Student: A phenylalanine on one strand of the putative S-adenosyl-L-methionine-dependent methyltransferase TehB sits against both a helix and a strand of our minibinder.

The target sequence is MSHLRIPKNWTIQRSTAFFTKENVPPVLLSHHNTAKDVFGQLCVMEGQVVYYGFANSTATEPEVRVEINAGQFATSPPQYWHRIELSDDAQFNINFWSDADKKSEVLFSGKK

The starting binder is QEEDDEFEFLLYFFARILRIFRRRRGGRSEKEIVREIEEHLRDFMDEAGDDDPPVVVYNMEDFVEYFLRRR

Predicted complex (target, then binder):
């Protein structure tokens, strides 16, 4: 419940290029999830992306259906099974948020 | 490469904000403004997203208003 929002000390660690139906990675169109301790932020520039959330990796019926329209974004929690569907004119990207302080501490402790 | 991809989203959605900030702020670099936007975006999502379902939808226009008031 409290883990459903991005913690304050987390930052964007990776942003994808802008996707359309022509270049979207196929994995996004089938059941997949993000790693532990990673939030996805799906940002829609054009068209619509429909997000389907599932109770587990094998569920065929979604428990969540969310429409994300141009000018909107949505967050996807760690390890949550989901897939998306794109309108013909969809354009979107995904930002991945995680704990930069953990990574920064590891990097800096190795190089102090 | 990853750093370029990391900022592409922010520059896309916030070009309008950067233009406004350039007129009102004077002197700040785009990189400083982008980092400030990232920090406030996290706070915006935290304030707008309560104990809602696992997927919460936000409007960029609501964030723009939020960010401009904080400034």
């Amino acid at each position: 419940m409290s883990h459903l929002r991005i913690p304050k000390n987390w930052t964007i660690q990776r942003s994808t290029a802008f996707f359309t139906k022509e270049n979207v990675p196929p994995v996004l169109l089938s059941h997949h999830n993000t790693a532990k301790d990673v939030f996805g932020q799906l940002c829609v520039m054009e068209g619509q992306v429909v997000y389907y959330g599932f109770a587990n990796s094998t569920a065929t019926e979604p428990e969540v259906r969310v429409e994300i329209n141009a000018g909107q974004f949505a967050t996807s929690p760690p390890q949550y099974w989901h897939r998306i569907e794109l309108s013909d004119d969809a354009q979107f990207n995904i930002n991945f948020w995680s704990d930069a302080d953990k990574k920064s501490e590891v990097l800096f402790s190795g190089k102090k | 490469q990853e750093e370029d991809d990391e900022f592409e989203f922010l520059l896309y959605f916030f070009a309008r904000i950067l233009r406004i900030f350039r007129r009102r702020r004077g002197g700040r670099s785009e990189k400083e403004i982008v980092r400030e936007i990232e920090e406030h975006l996290r706070d915006f999502m935290d304030e707008a997203g309560d104990d809602d379902p696992p997927v919460v939808v936000y409007n960029m226009e609501d964030f723009v208003e939020y960010f401009l008031r904080r400034r």

Tutor: That is the target's Phe73. All complexes here are computer models, and every outcome is a prediction drawn from them, not a measurement.

Student: What comes of the binder mutations p.Glu6Ile + p.Asp51Pro? Glu6, in helix 1, grazes target Ile12 and Ser15; loop residue Asp51 has no steady partner.

Tutor: The variant is expected to be a stronger binder and becomes the running best. Ile6 nestles against those same residues, and Pro51 meets target Leu4. Both add nonpolar contact, so either could be responsible.

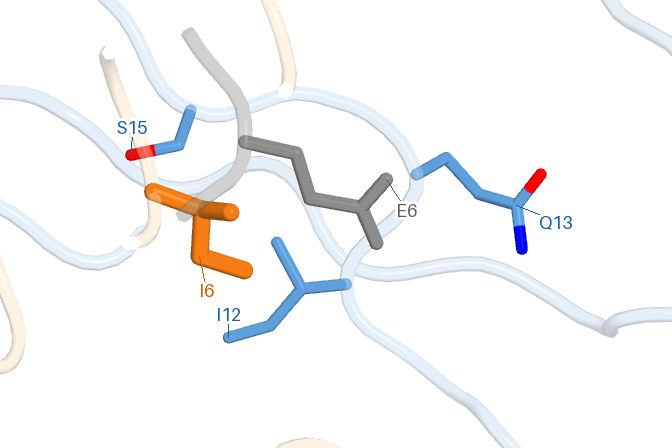
The p.Glu6Ile site with target Ile12, Gln13 and Ser15; close-ups show the old side chain in gray, the new in orange and target residues in blue. Here and below, any dashes link polar atoms that lie close in one sampled model; only those that persist from model to model count as bonds in the text.

Student: And p.Tyr12Phe + p.Phe44Leu? Tyr12 rests on target Phe18 and Met45, hydrogen-bonding to Glu46 and the Met45 backbone. Phe44, in helix 3, brushes target Phe73.

Tutor: A large predicted loss. Phe12 keeps the packing without the hydrogen bonds, while Leu44 settles against Phe73. The contacts don't establish which mutation costs so much.

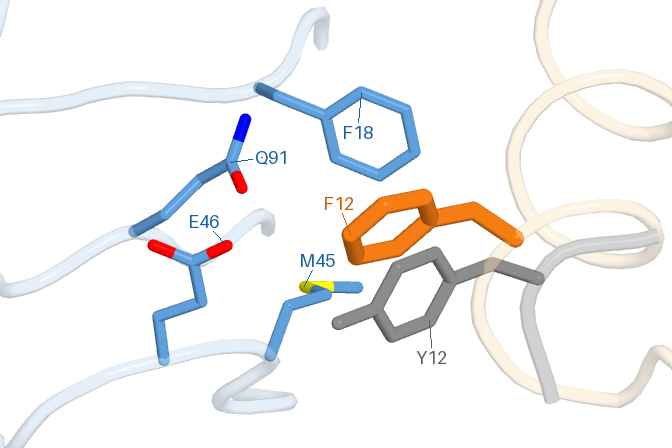
The p.Tyr12Phe site with target Phe18, Met45 and Glu46.

Student: What about p.Tyr12Gln + p.Met60Arg? Besides Tyr12, that replaces a helix 4 residue touching target Cys43, Gly71 and Phe73.

Tutor: The calculation favors it, and both mutations carry forward. Gln12 touches only Phe18; Arg60 keeps its packing and backbone hydrogen bond with Gly71. Binder Phe9 gains target Phe18, Asn93 and Asn95, so helix 1 may sit better. Tyr12's hydrogen bonds appear dispensable here.

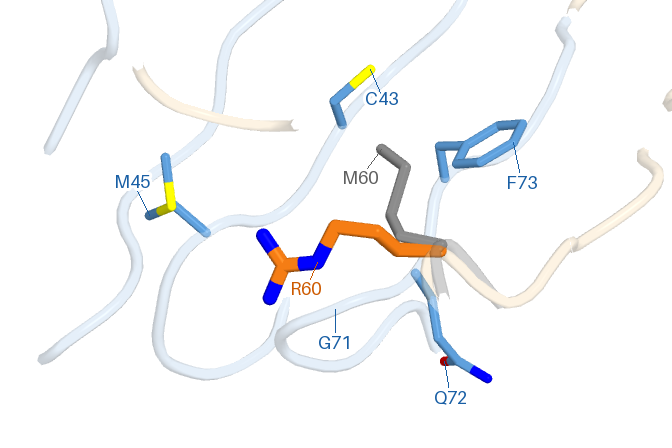
The p.Met60Arg site with target Cys43, Gly71 and Phe73.

Student: How does p.Val55Tyr + p.Asn59Tyr fare? Loop residue Val55 lies against target Tyr51 and Val66, and Asn59, on the binder's strand, hydrogen-bonds to target Gln72.

Tutor: It is strongly disfavored by the calculation, with no reliable placement on the target. One or both rings may be too bulky.

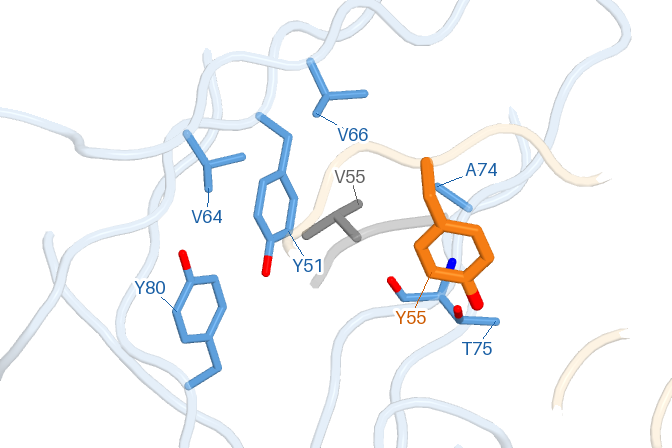
The p.Val55Tyr variant laid onto the earlier pose, with target Tyr51, Val64 and Val66.

Student: Consider p.Glu38Ile + p.Val56Thr. Glu38, in helix 3, contacts target Thr11, Ile12 and Trp97 and hydrogen-bonds to the Ile12 backbone. Val56 pairs backbones with target Thr75.

Tutor: That brings a predicted gain and a new running best. Ile38 covers the same residues without the hydrogen bond, Thr56 preserves the pairing, and binder Phe14 reaches target Phe73. Isoleucine plausibly suits this largely nonpolar patch better than a charge, though its share isn't isolated.

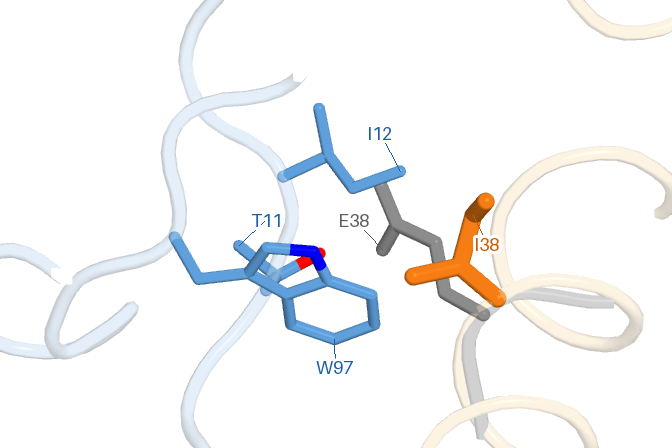
The p.Glu38Ile site with target Thr11, Ile12 and Trp97.

Student: And p.Glu2Gln + p.Gly49Leu? Glu2 skims target Gln13 and Arg14, while the backbone of loop residue Gly49 hydrogen-bonds to target Arg5.

Tutor: This is expected to be a much weaker binder. The model finds no trustworthy arrangement, leaving no contacts to explain why.

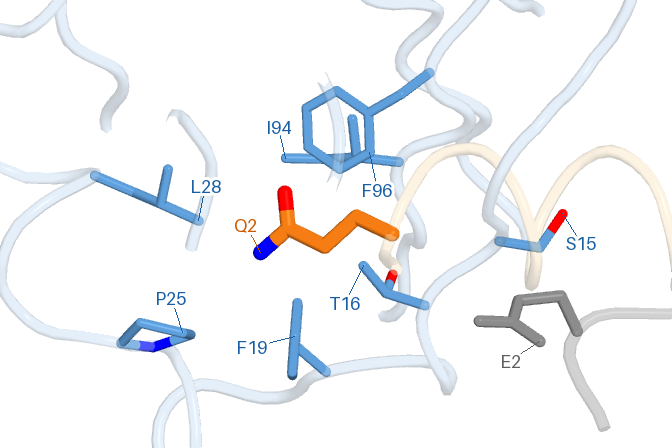
The p.Glu2Gln variant laid onto the earlier pose, with target Ser15, Thr16 and Phe19.

Student: What happens with p.Phe14Leu + p.Tyr58Met? Both binder rings lean on target Phe73, and Tyr58 also pairs with its backbone.

Tutor: The pair is predicted to be highly deleterious. Met58 retains the backbone bond, but neither new side chain holds against Phe73. Losing aromatic enclosure of that ring is a likely cause.

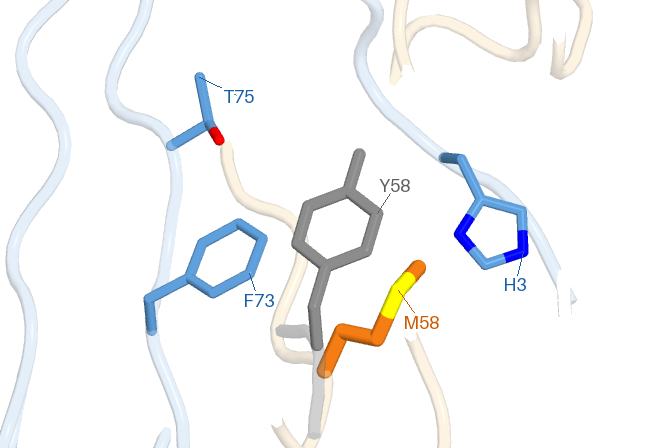
The p.Tyr58Met site with target His3, Phe73 and Thr75.

Student: Then p.Asp5Arg + p.Ala48Met? Asp5 just reaches target Ser15, and loop residue Ala48 has no lasting contact.

Tutor: These are predicted to be neutral, so the running best stands. Arg5 only grazes target Ser15 and Ala17, and Met48 finds no partner. Both positions seem peripheral.

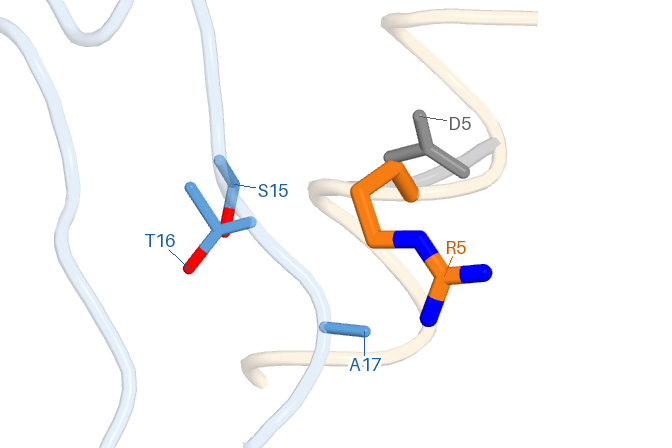
The p.Asp5Arg site with target Ser15, Thr16 and Ala17.

Student: What of p.Phe9Met + p.Arg60Leu? Phe9 sits among target Phe18, Cys43, Asn93 and Asn95; Arg60 holds target Gly71.

Tutor: The calculation heavily disfavors it. Leu60 keeps the Gly71 contacts, but Met9 shifts toward target Ser15 through Phe18, and binder Ile6, Phe13 and Phe14 each lose packing. Perhaps the Phe9 ring seats helix 1, though Leu60 could contribute.

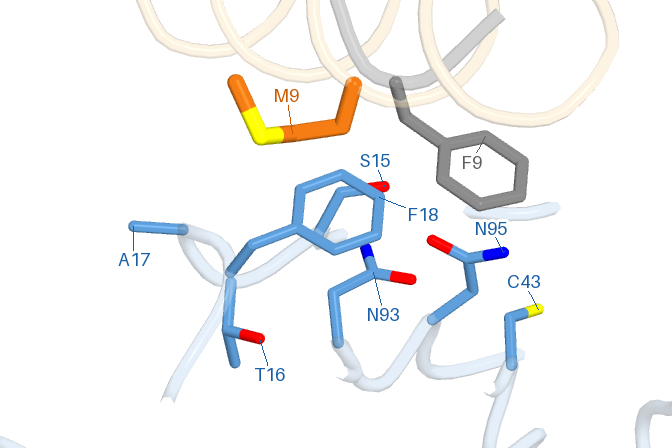
The p.Phe9Met site with target Ser15, Phe18, Cys43, Asn93 and Asn95.

Student: And p.Asp46Asn + p.Gly49Leu? Both original residues hydrogen-bond to target Arg5 through their backbones, and Asp46, in helix 3, adds a salt bridge.

Tutor: Predicted binding is about unchanged, and neither is kept. Asn46 rests on Arg5 and hydrogen-bonds to the target's Ile6 backbone; Leu49 meets target Leu4. New contacts may offset the lost ones. Leucine at 49 is therefore tolerable here, which casts some suspicion on p.Glu2Gln earlier.

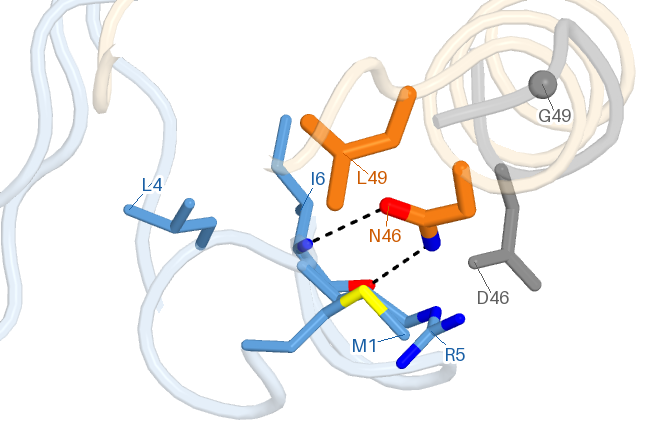
The p.Asp46Asn + p.Gly49Leu sites with target Leu4, Arg5 and Ile6.

Student: How about p.Arg42Lys + p.Met45Glu, both in helix 3? Arg42 runs along target Ile6, Pro7, Lys8 and Trp97, hydrogen-bonding to the Ile6 backbone. Binder Met45 contacts target Phe73 and Trp97.

Tutor: The predicted loss is large. Lys42 bonds to the target's Lys8 and Trp10 backbones instead. Glu45 hydrogen-bonds to target Gln41 and Thr75 but leaves Trp97. Those bonds may not repay burying a charge beside Phe73.

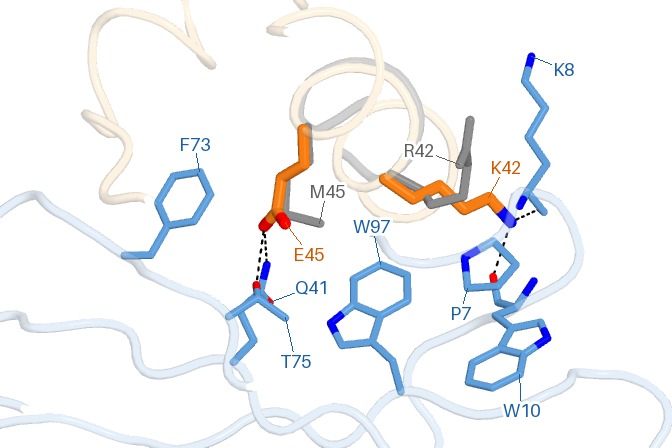
The p.Arg42Lys + p.Met45Glu sites with target Lys8, Gln41, Phe73, Thr75 and Trp97.

Student: And p.Leu41Trp + p.Val55Lys? Leu41, in helix 3, spans target Phe73 and Trp97; Val55 touches target Tyr51 and Val66.

Tutor: Expect a far weaker binder. The pose moves, Trp41 ends up on target Ile12, and Lys55 has no stable partner. Excess bulk at 41 or charge at 55 could each spoil a snug nonpolar fit.

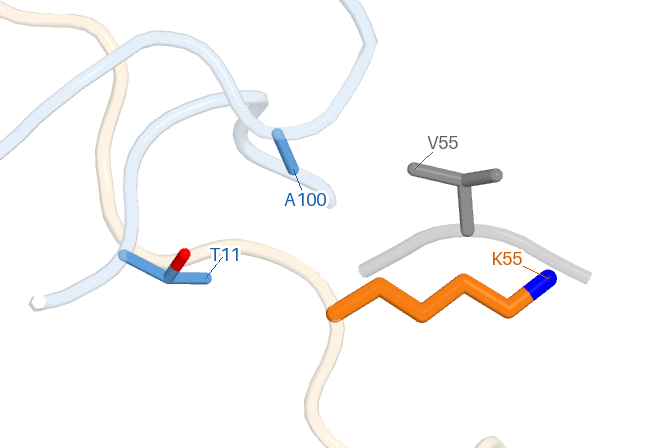
The p.Val55Lys site, with the old binder laid onto the new pose, and target Thr11 and Ala100.

Student: What about p.Phe13Glu + p.Pro54Lys? Phe13, in helix 1, covers target Phe18, Cys43, Val44, Met45 and Phe73. Loop residue Pro54 meets target Val64, Pro77 and Tyr80.

Tutor: It is predicted to be severely deleterious. Glu13 scarcely reaches Cys43 and Met45. Lys54 trades Val64 and Pro77 for target Leu4 and a salt bridge to Glu63, probably poor compensation for so much hydrophobic packing.

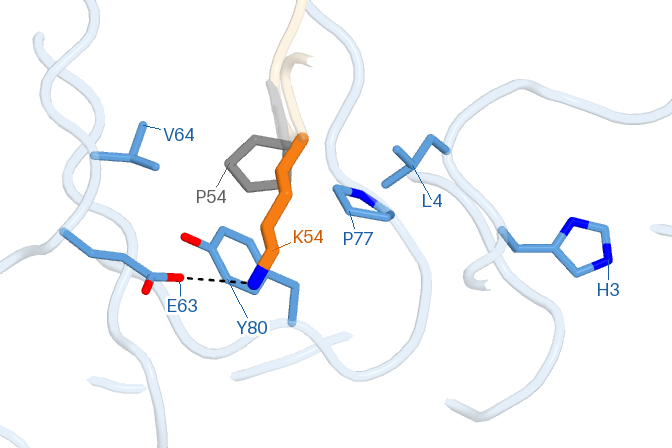
The p.Pro54Lys site with target Leu4, Glu63, Val64, Pro77 and Tyr80.

Student: Take p.Arg42Met + p.Asp50Lys. Arg42 lines the target's Ile6 to Lys8 loop, and Asp50, in a binder loop, forms a salt bridge with target Arg5.

Tutor: The calculation strongly disfavors this, and gives no dependable pose. Methionine cannot make arginine's side-chain hydrogen bond, and lysine could repel Arg5; either might matter.

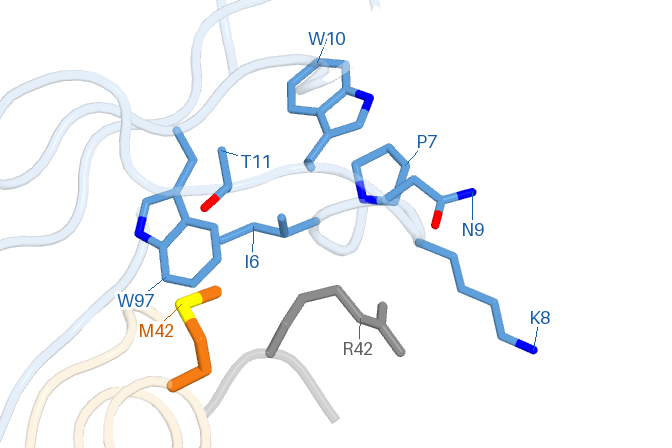
The p.Arg42Met variant laid onto the earlier pose, with target Ile6, Pro7, Lys8 and Trp97.

Student: And p.Met45Lys + p.Asp50Leu, replacing the methionine on target Phe73 and Trp97 and that same partner of Arg5?

Tutor: A large predicted loss, with the binder's position unresolved. Charge probably suits position 45 poorly, as with glutamate, but the salt bridge is removed too.

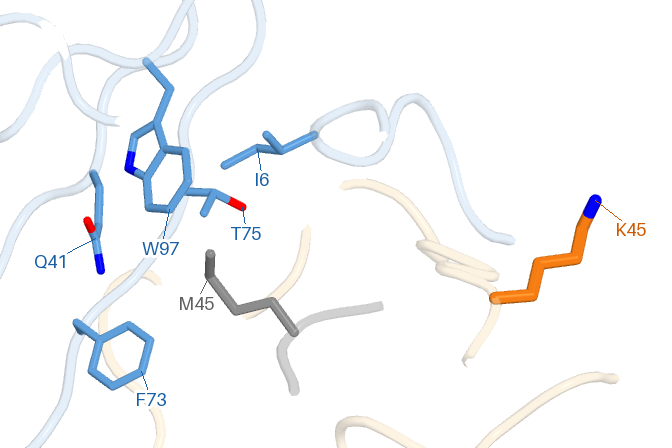
The p.Met45Lys variant laid onto the earlier pose, with target Gln41, Phe73 and Trp97.

Student: What does p.Asp46Asn + p.Gly49Ile do at the two positions whose backbones bond to target Arg5?

Tutor: It is predicted to be neutral and isn't adopted. Asn46 again bonds to the target's Ile6 backbone, while Ile49 lies against target Leu4 and Arg5. This edge seems able to exchange polar contacts for packing.

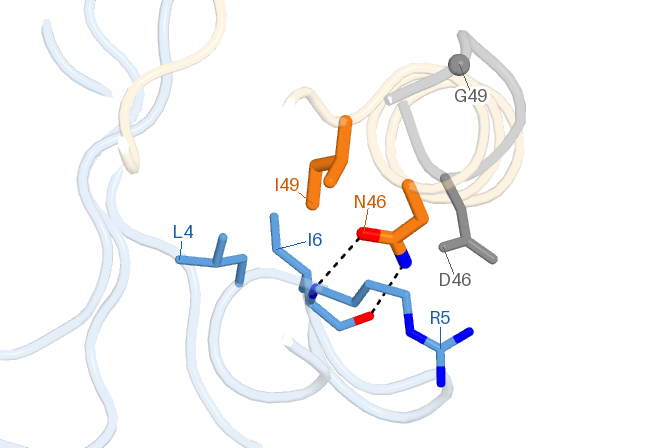
The p.Asp46Asn + p.Gly49Ile sites with target Leu4, Arg5 and Ile6.

Student: How about p.Phe13Trp + p.Tyr58Val? Phe13 fills the patch around target Cys43 and Met45, and both residues touch target Phe73.

Tutor: The variant is expected to bind far more weakly. Trp13 leaves target Phe18 and extends to Gly71 and Gln72. Val58 keeps its backbone bond and packing, but binder Phe14 and Phe44 lose Phe73. The cluster around that ring seems sensitive to size and shape.

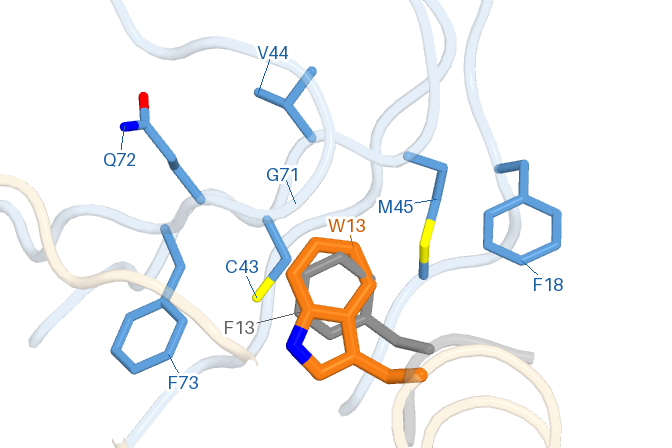
The p.Phe13Trp site with target Phe18, Cys43, Met45, Gly71 and Phe73.

Student: And p.Ile6Gln + p.Asp50Arg? Binder Ile6 rests on target Ile12, and Asp50 pairs with target Arg5.

Tutor: They are predicted to be strongly deleterious. Gln6 only skims target Gln13 through Ser15, Arg50 hardly meets Arg5, and binder Phe9 slips off target Cys43 and Asn95. A loosened helix 1 and charge repulsion are both plausible.

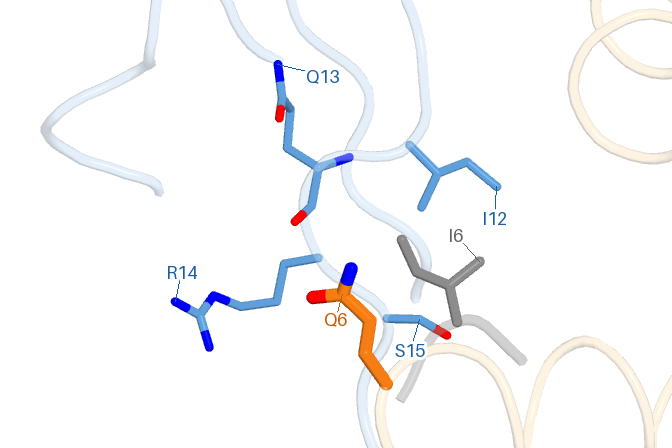
The p.Ile6Gln site with target Ile12, Gln13, Arg14 and Ser15.

Student: What about p.Asn59Leu + p.Arg60Lys? Asn59 hydrogen-bonds to target Gln72, and Arg60 to the target's Gly71 backbone.

Tutor: The result is a large predicted loss. Leu59 packs against target Gln72 and Phe73 without the hydrogen bond, Lys60 has no steady contact, and binder Phe13 loses target Val44 and Met45. The end of the strand pairing may come loose.

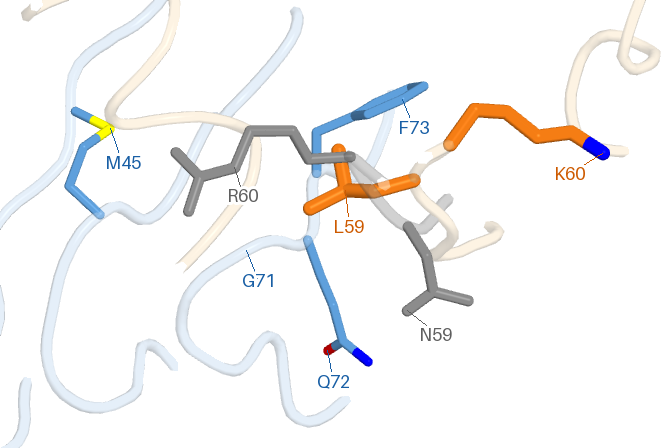
The p.Asn59Leu + p.Arg60Lys sites with target Gly71, Gln72 and Phe73.

Student: Which design is best overall?

Tutor: The one carrying p.Glu6Ile + p.Tyr12Gln + p.Glu38Ile + p.Asp51Pro + p.Val56Thr + p.Met60Arg. It is expected to be a much stronger binder than the start, with a confidently modeled interface.

Its sequence is QEEDDIFEFLLQFFARILRIFRRRRGGRSEKEIVREIIEHLRDFMDEAGDPDPPVTVYNREDFVEYFLRRR

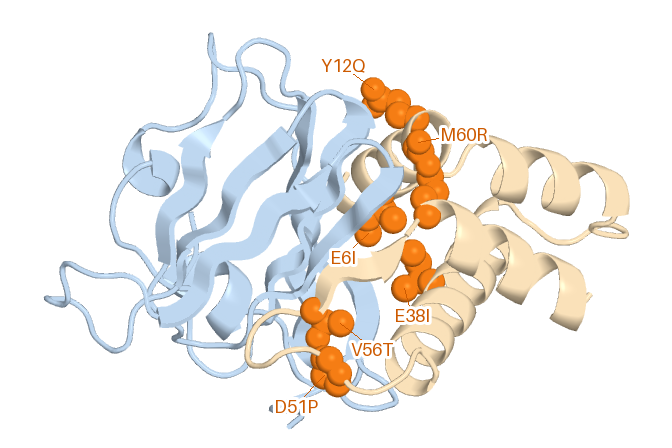
The final complex, with the target pale blue, the binder pale orange and side chains differing from the start as orange spheres.

Student: So what does this target want?

Tutor: Mutations came in pairs, so individual preferences are inferences. The predictions favor enclosing target Phe73 with binder Phe13, Phe14, Phe44 and Tyr58, while Leu41 and Met45 bridge to target Trp97. They favor phenylalanine at binder position 9, isoleucines at 6 and 38 against target Ile12, and compact nonpolar residues at 54 and 55.

Around that core, they favor binder backbones at 56, 58 and 60 pairing with target Thr75, Phe73 and Gly71, Asn59 bonding to target Gln72, Arg42 along the target's Ile6 to Lys8 loop, and Asp50 facing target Arg5. Binder positions 5, 46, 48 and 49 look more forgiving.

They disfavor variants that put charge at binder positions 13, 45, 54 or 55, bulkier rings at 13, 41 or 55, or nonaromatic residues at 9, 14 or 58, and those that give up the acid at 50.